The target was a DUF177 domain-containing protein from Flavobacteriales.

Target sequence: MSNRFQITDYDIVFSGLKEGEHNYIFNIRDTFLKNFSFNELKNVDIKVNSTFTKKNSLMKLNLKGKGSYKLTCDISNEEFSYKVNSELNYVIKFGENYNDDNDQYVIIPRNSYKFNVAKSIYEMIVLSIPQKRLHPGVIDGSLNSKTMKILNQLSPGSKKTLTDPRWNKLKDYL

Starting nanobody, numbered sequentially: QVQLVETGGGLVQPGGSLRLSCTASGFPYGISLSTWYRQAPGKQRELVAVIDKSGTLPNYTDSVRGRFTISRDNTKNMVYLQMNSLKPEDTAVYYCNVQGTPSWGQGTQVTVSS

Here is the predicted structure of the unmutated complex.
């Protein structure tokens, strides 16, 4: 890995920015998640397009994550690439009363001059992980794996009962 | 004057349950994406659970999936962590947090005795 993780690479220094939109791109790899001691994903390749909007009395942050990472299927135990497309929005202000019912608030100290987005990106990525982790080939029946070969031997023409433990497990995931 | 106060920790036997609460104040328009973190002695603080602002999209680290449930009550600005089937490795100080805030509360100690 050629890149070391540097937390300051994720600083948005907003003091001195003109009003309007400012765009930032963050490329997220396994090394980013290792900094958070999060080892549940492999081959992470996510591009985060960040739009920071500075207004007179508040700032807005939009994070759009697009890319992929590898997961292990809950049924077949085969690895697969999962495509992710995630978005988070929030409003940043300095502790004044601002009434914008469409926005979440993040309140920071008045003497702040920067906002680091690393933790926000990390939390967005964790939120994106599907609770039901199914290889697409399990869903459409095209996966040719050792586990699926065993399941196919037992599935068509072998039994007519609904009490097969493998089907009960899949039903819990659905 | 943003404040995060964690409660509900304690000493419990393995297999037991605890419910943690996080009271968030100083957020007149509600709270954003919310999290629970934990820190065991000598270890880094690690994410345990995350939930979106609507309260409908929870997620968890694999070590707690199926045992812990994060939830929130937006009318009270509260976040909860229901912890079931507790194990000694769950022993830690637990912290709630709101996305983007730099501050942490004092946390609440959870101890699972072997």
């Amino acid at each position: 890995m050629s890149n070391r993780f540097q937390i300051t690479d994720y600083d948005i220094v907003f003091s001195g920015l003109k009003e309007g939109e400012h765009n930032y791109i963050f490329n997220i790899r396994d090394t980013f998640l290792k900094n958070f001691s999060f080892n549940e994903l492999k081959n992470v390749d996510i591009k985060v397009n960040s739009t920071f909007t500075k207004k007179n009395s508040l700032m807005k942050l939009n994070l759009k994550g697009k890319g992929s990472y590898k997961l292990t299927c809950d049924i077949s135990n085969e690895e697969f690439s999962y495509k992710v497309n995630s978005e988070l929005n929030y409003v940043i202000k300095f502790g004044e009363n601002y009434n914008d019912d469409n926005d979440q608030y993040v309140i920071i100290p008045r003497n702040s001059y920067k906002f680091n987005v690393a933790k926000s990106i990390y939390e967005m990525i964790v939120l994106s992980i599907p609770q039901k982790r199914l290889h697409p080939g399990v869903i459409d029946g095209s996966l040719n794996s050792k586990t699926m070969k065993i399941l196919n031997q037992l599935s068509p023409g072998s039994k007519k009962t609904l009490t097969d433990p493998r089907w009960n497990k899949l039903k819990d995931y659905l | 004057q943003v404040q995060l106060v964690e409660t509900g920790g304690g000493l419990v036997q393995p297999g037991g349950s605890l419910r943690l609460s996080c009271t968030a104040s100083g957020f007149p328009y509600g709270i954003s994406l919310s999290t629970w973190y934990r820190q065991a002695p000598g270890k880094q603080r690690e994410l345990v659970a995350v939930i979106d602002k609507s309260g409908t999209l929870p997620n968890y680290t694999d070590s707690v999936r199926g045992r812990f449930t994060i939830s929130r009550d937006n009318t009270k600005n509260m976040v909860y962590l229901q912890m079931n089937s507790l194990k000694p490795e769950d022993t830690a100080v637990y912290y709630c947090n709101v996305q983007g805030t730099p501050s942490w509360g004092q946390g609440t100690q959870v101890t699972v005795s072997s």

All the structures and binding effects described here came from structure prediction, not from laboratory measurements.

The first design carried L33T, and in terms of predicted binding it was a step backward from the starting nanobody. Leu33 in CDR1 had rested against the target's Leu88 and Glu123, whereas the threonine variant could not be placed reliably. The shorter, more polar side chain probably could not cover that patch.

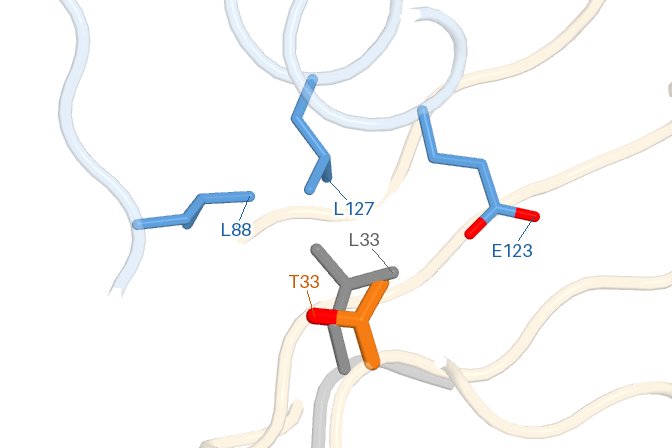
L33T is shown with the old side chain in gray, the new one in orange, and target residues Leu88, Glu123 and Leu127 in blue. Each close-up shows one of several predicted models, with close polar atoms joined by dashes; the text counts only contacts that most of the models share.

When N97Y was introduced into the starting nanobody, modelled binding declined. Asn97 in CDR3 had hydrogen-bonded to the target's Lys119, and with tyrosine no dependable binding arrangement emerged. The ring may have been too bulky for a spot suited to a compact polar group.

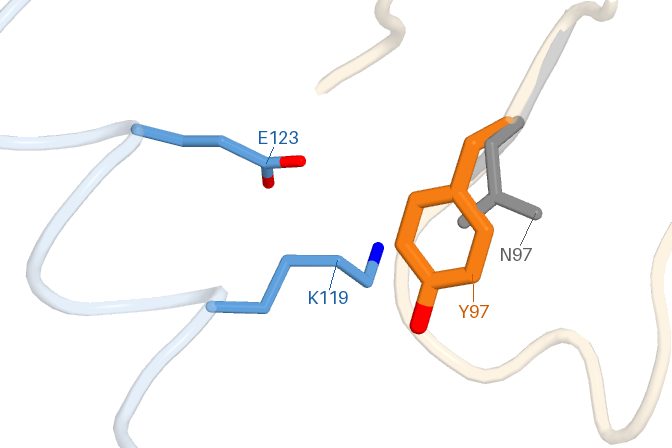
N97Y is overlaid on the earlier pose, beside target Lys119 and Glu123.

With P28T, the predicted interaction was reinforced, making this the best design so far. Pro28 in CDR1 had only grazed the target's Asn97, and Thr28 just brushed the target's Tyr105. Such faint contacts did not explain the gain, though removing proline may have let the loop settle differently.

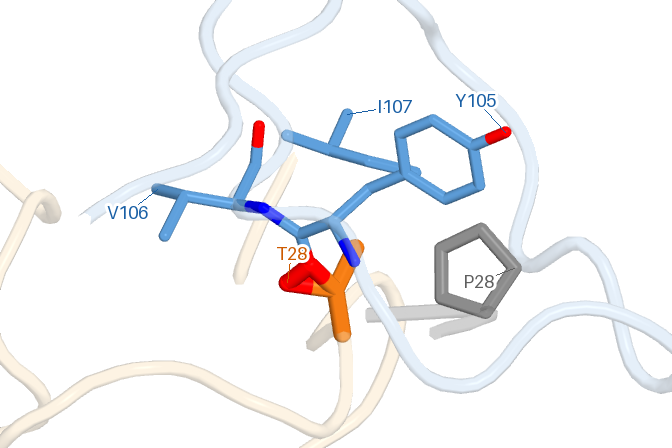
P28T appears with target Tyr105, Val106 and Ile107.

Added on top of P28T, G100I greatly weakened predicted binding. Gly100 in CDR3 had sat just within reach of the target's Val106 and Phe115, and the isoleucine variant had no convincing pose. The loop may have needed glycine's small size or its backbone freedom.

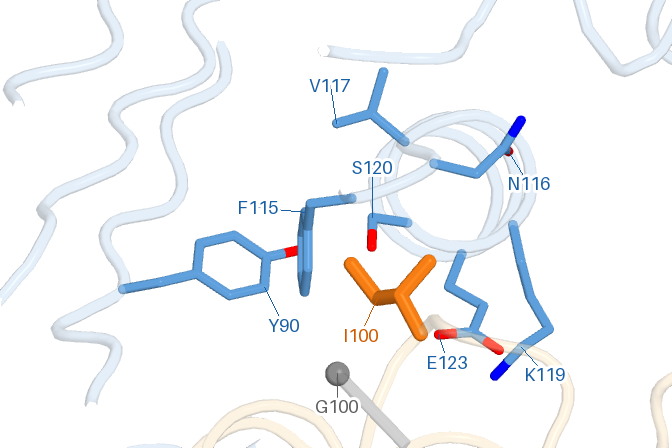
G100I is overlaid on the earlier pose, among target residues including Tyr90, Phe115 and Ser120.

The Y29L variant's predicted affinity was much higher than that of the best design so far, and the mutation was kept. Tyr29 in CDR1 had originally hydrogen-bonded to the target backbone at Tyr98 and Asn99, but after P28T it only skimmed target residues Asp103, Gln104 and Tyr105. Leu29 made no consistent contact, yet the binder's Ile31 now settled against Gln104 and Tyr105. The benefit was therefore probably indirect, through a better-seated loop.

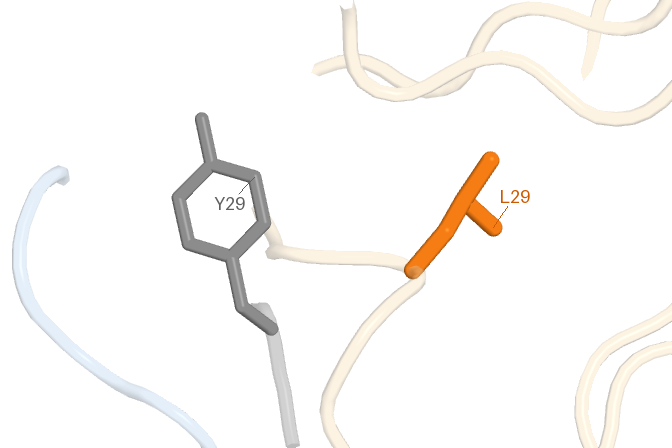
Y29L is shown with no target residue near enough to draw.

For computed binding, F27H was a large step backward from the design carrying P28T and Y29L. Neither Phe27 nor His27 in CDR1 touched the target consistently, so the contacts offered no explanation. The more hydrophobic phenylalanine may have helped support the loop.

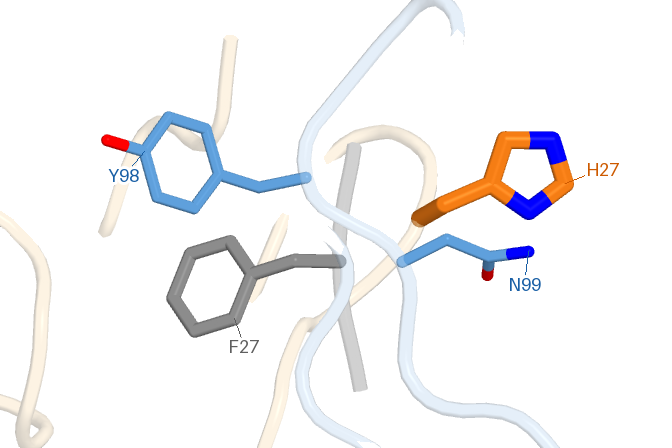
F27H appears with target Tyr98 and Asn99.

When I31V and L57P went into the best design so far, predicted binding fell sharply. In CDR1, Ile31 had lain against the target's Gln104 and Tyr105, which the shorter valine scarcely reached. In CDR2, proline kept only a trace of Leu57's contact with the target's Leu127. The nanobody also shifted, and its Thr61 left the target's Phe38. Looser packing was a plausible cause, but neither mutation could be blamed alone.

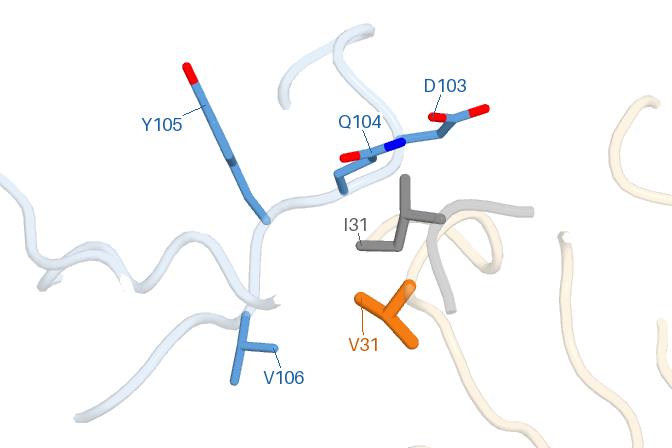
I31V is shown beside target Asp103, Gln104, Tyr105 and Val106.

With F27Y and L57G together, the modelled interaction was undermined. The binder's Tyr27 reached the target's Ile107, where phenylalanine had lacked a stable partner, but Gly57 gave up most of the contact with the target's Leu127. That loss may have outweighed the new contact, although the two effects were not separated.

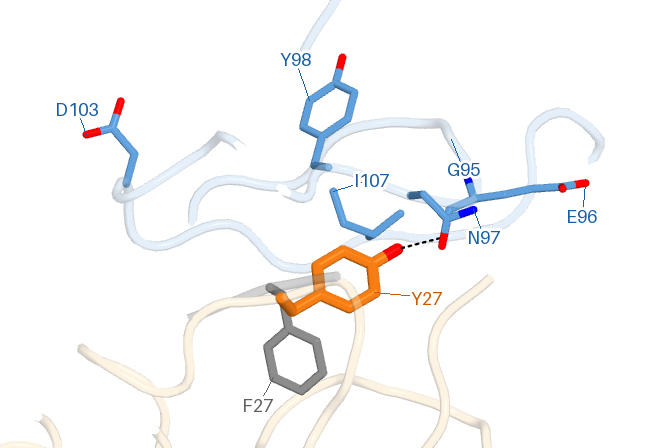
F27Y appears among target residues including Asn97, Tyr98 and Ile107.

The pair S32N and L57R improved predicted binding, and both were carried forward. Ser32 in CDR1 had made no lasting contact, while the longer Asn32 leaned on the target's Tyr90. The binder's Arg57 touched the target's Leu127 more lightly than leucine had. The new packing could have helped, but the gain belonged to the pair.

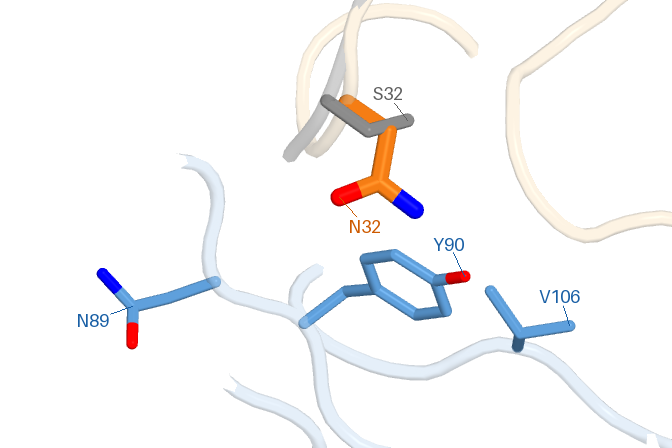
S32N is shown with target Asn89, Tyr90 and Val106.

F27H was then tried in this updated background, and its expected affinity was far lower than that of the best design so far. The binder's Phe27 had brushed the target's Tyr105 and Val106, whereas histidine grazed the target's Asn99. The binder's Val50 gained contact with the target's Val126, but Gln99 in CDR3 lost its hydrogen bond to the target's Ser120 backbone. This suggested that a polar ring here disturbed the fit beyond CDR1.

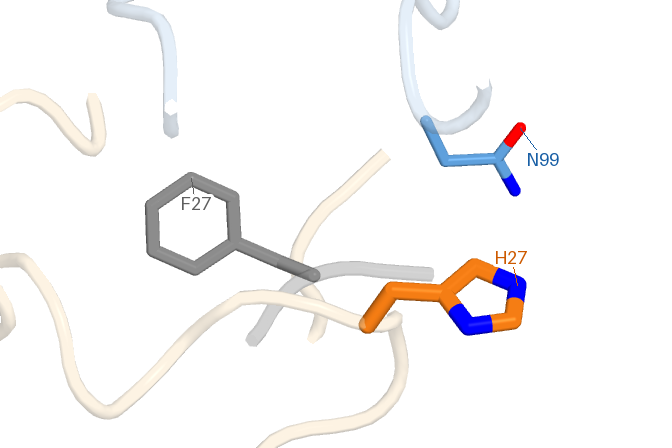
F27H appears beside target Asn99.

In terms of predicted binding, K53S with P58T was an improvement, and both CDR2 mutations joined the best design so far. Neither lysine nor serine at position 53 engaged the target steadily, and Thr58 retained proline's backbone hydrogen bond to the target's Gln131. The new contact lay in CDR1, where Asn32 hydrogen-bonded to the backbone of the target's Val91, so the pair may have acted indirectly.

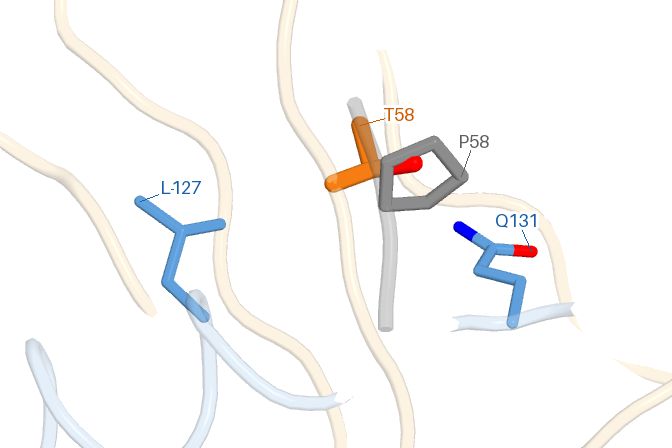
P58T is shown with target Leu127 and Gln131.

When N32F and T101I were introduced, computed binding declined steeply. The binder's Phe32 lay against the target's Tyr105 and Val106 instead of Tyr90, and its ring could not replace asparagine's hydrogen bond to Val91. In CDR3, Thr101 had lightly touched Val106, while isoleucine found no regular partner. The binder's Phe27 also lost its packing against Val106. Extra hydrophobic bulk apparently did not make up for these losses.

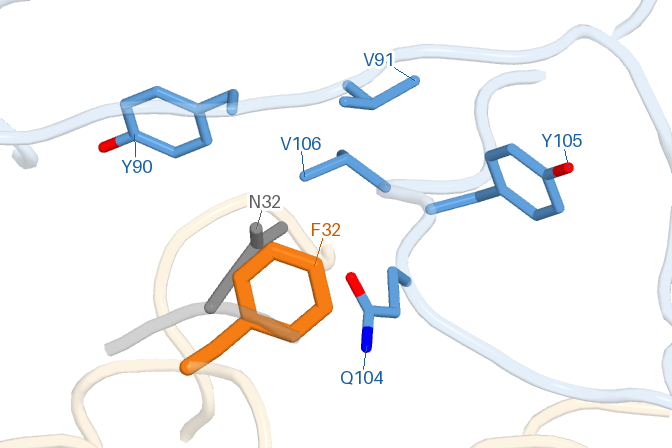
N32F appears among target residues including Tyr90, Val91, Tyr105 and Val106.

With I31S and L33F, the predicted interaction was severely undermined. The binder's Ser31 still met the target's Gln104 but no longer Tyr105. Phe33 kept leucine's target partners, Leu88 and Glu123, and added Met124 and Leu127, while framework Tyr37 gained the target's Tyr122. However, the binder's Asn32 lost both Tyr90 and Val91, and Phe27 lost Val106. Either mutation could have unseated CDR1, which would explain a worse design despite more contacts at position 33.

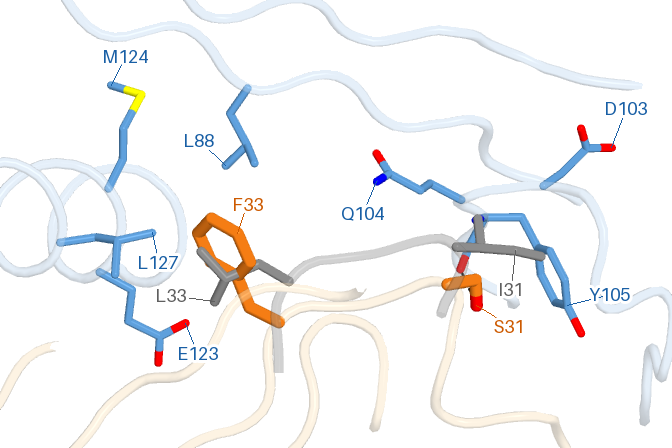
L33F and I31S are shown with target residues including Leu88, Gln104, Tyr105 and Glu123.

Together, T35G and G100N greatly weakened modelled binding. In CDR1, glycine gave up most of Thr35's contact with the target's Glu123. In CDR3, Asn100 replaced glycine's glancing contacts with packing against the target's Phe115 and a hydrogen bond to its Ser120. The nanobody shifted, so that its Phe27 moved from target Val106 to target Asn97, and its Asn32 bonded to the target backbone at Asn89 instead of Val91. Its Val50 gained Glu123, but its Tyr37 lost the target's Lys119. As with G100I, crowding at position 100 was plausible, though T35G could also have contributed.

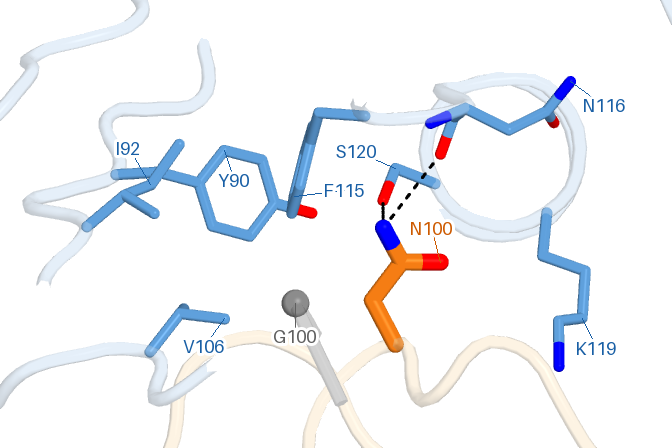
G100N appears among target residues including Tyr90, Phe115 and Ser120.

The G26N variant's predicted affinity was about the same as that of the best design so far, and the mutation was not kept. Gly26 in CDR1 had skimmed the target's Asp103 and Tyr105, and asparagine made similarly faint contact with the target's Tyr98, Asn99 and Ile107, consistent with a position at the edge of the interface.

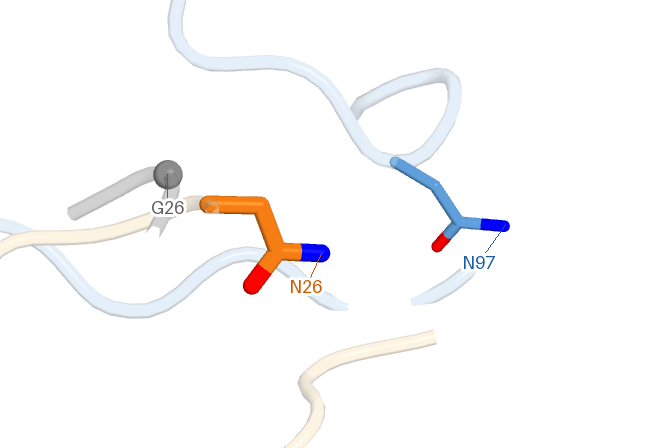
G26N is shown beside target Asn97.

The best design overall combined P28T, Y29L, S32N, K53S, L57R and P58T. It had a confidently modelled interface and was predicted to bind far better than the starting nanobody.

Final sequence: QVQLVETGGGLVQPGGSLRLSCTASGFTLGINLSTWYRQAPGKQRELVAVIDSSGTRTNYTDSVRGRFTISRDNTKNMVYLQMNSLKPEDTAVYYCNVQGTPSWGQGTQVTVSS

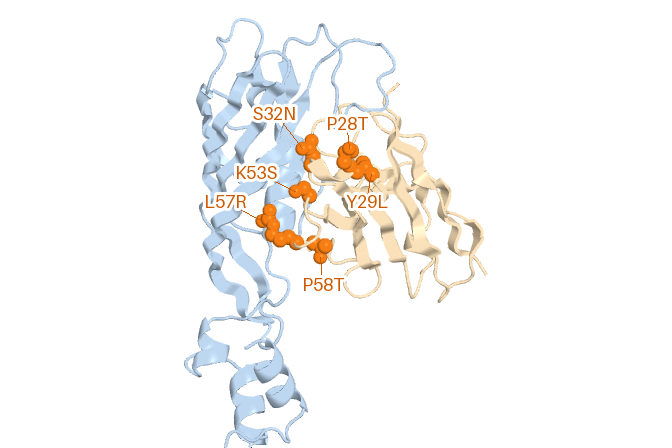
The whole final complex is shown with the target in pale blue, the binder in pale orange and the mutated side chains as orange spheres.

Against this target, the predictions favored a closely fitted CDR1: Phe27 on the target's Tyr105 and Val106, Ile31 on its Gln104 and Tyr105, and a medium-sized Leu33 on its Leu88 and Glu123. At position 32, a small amide could both meet the target's Tyr90 and bond to its Val91 backbone. Threonine at 28 and leucine at 29 helped despite little direct contact.

Elsewhere, the preferred design set hydrophobic Leu47 and Val50 against the target's helical Tyr122, Val126 and Leu127 patch. Its polar Tyr37 and Gln99 bonded to the target's Glu123, and its Asn97 to the target's Lys119. The binder's Asn59 bonded to the target backbone, and its Asp62 formed a salt bridge with the target's Arg133. Of these binder positions, only 97 was varied.

The predictions argued against histidine at binder position 27, threonine at 33, tyrosine at 97 and isoleucine in place of Gly100. Less certainly, because the mutations came in pairs, they disfavored shrinking Ile31 or Thr35, phenylalanine at 32 or 33, glycine or proline at 57, and asparagine at 100.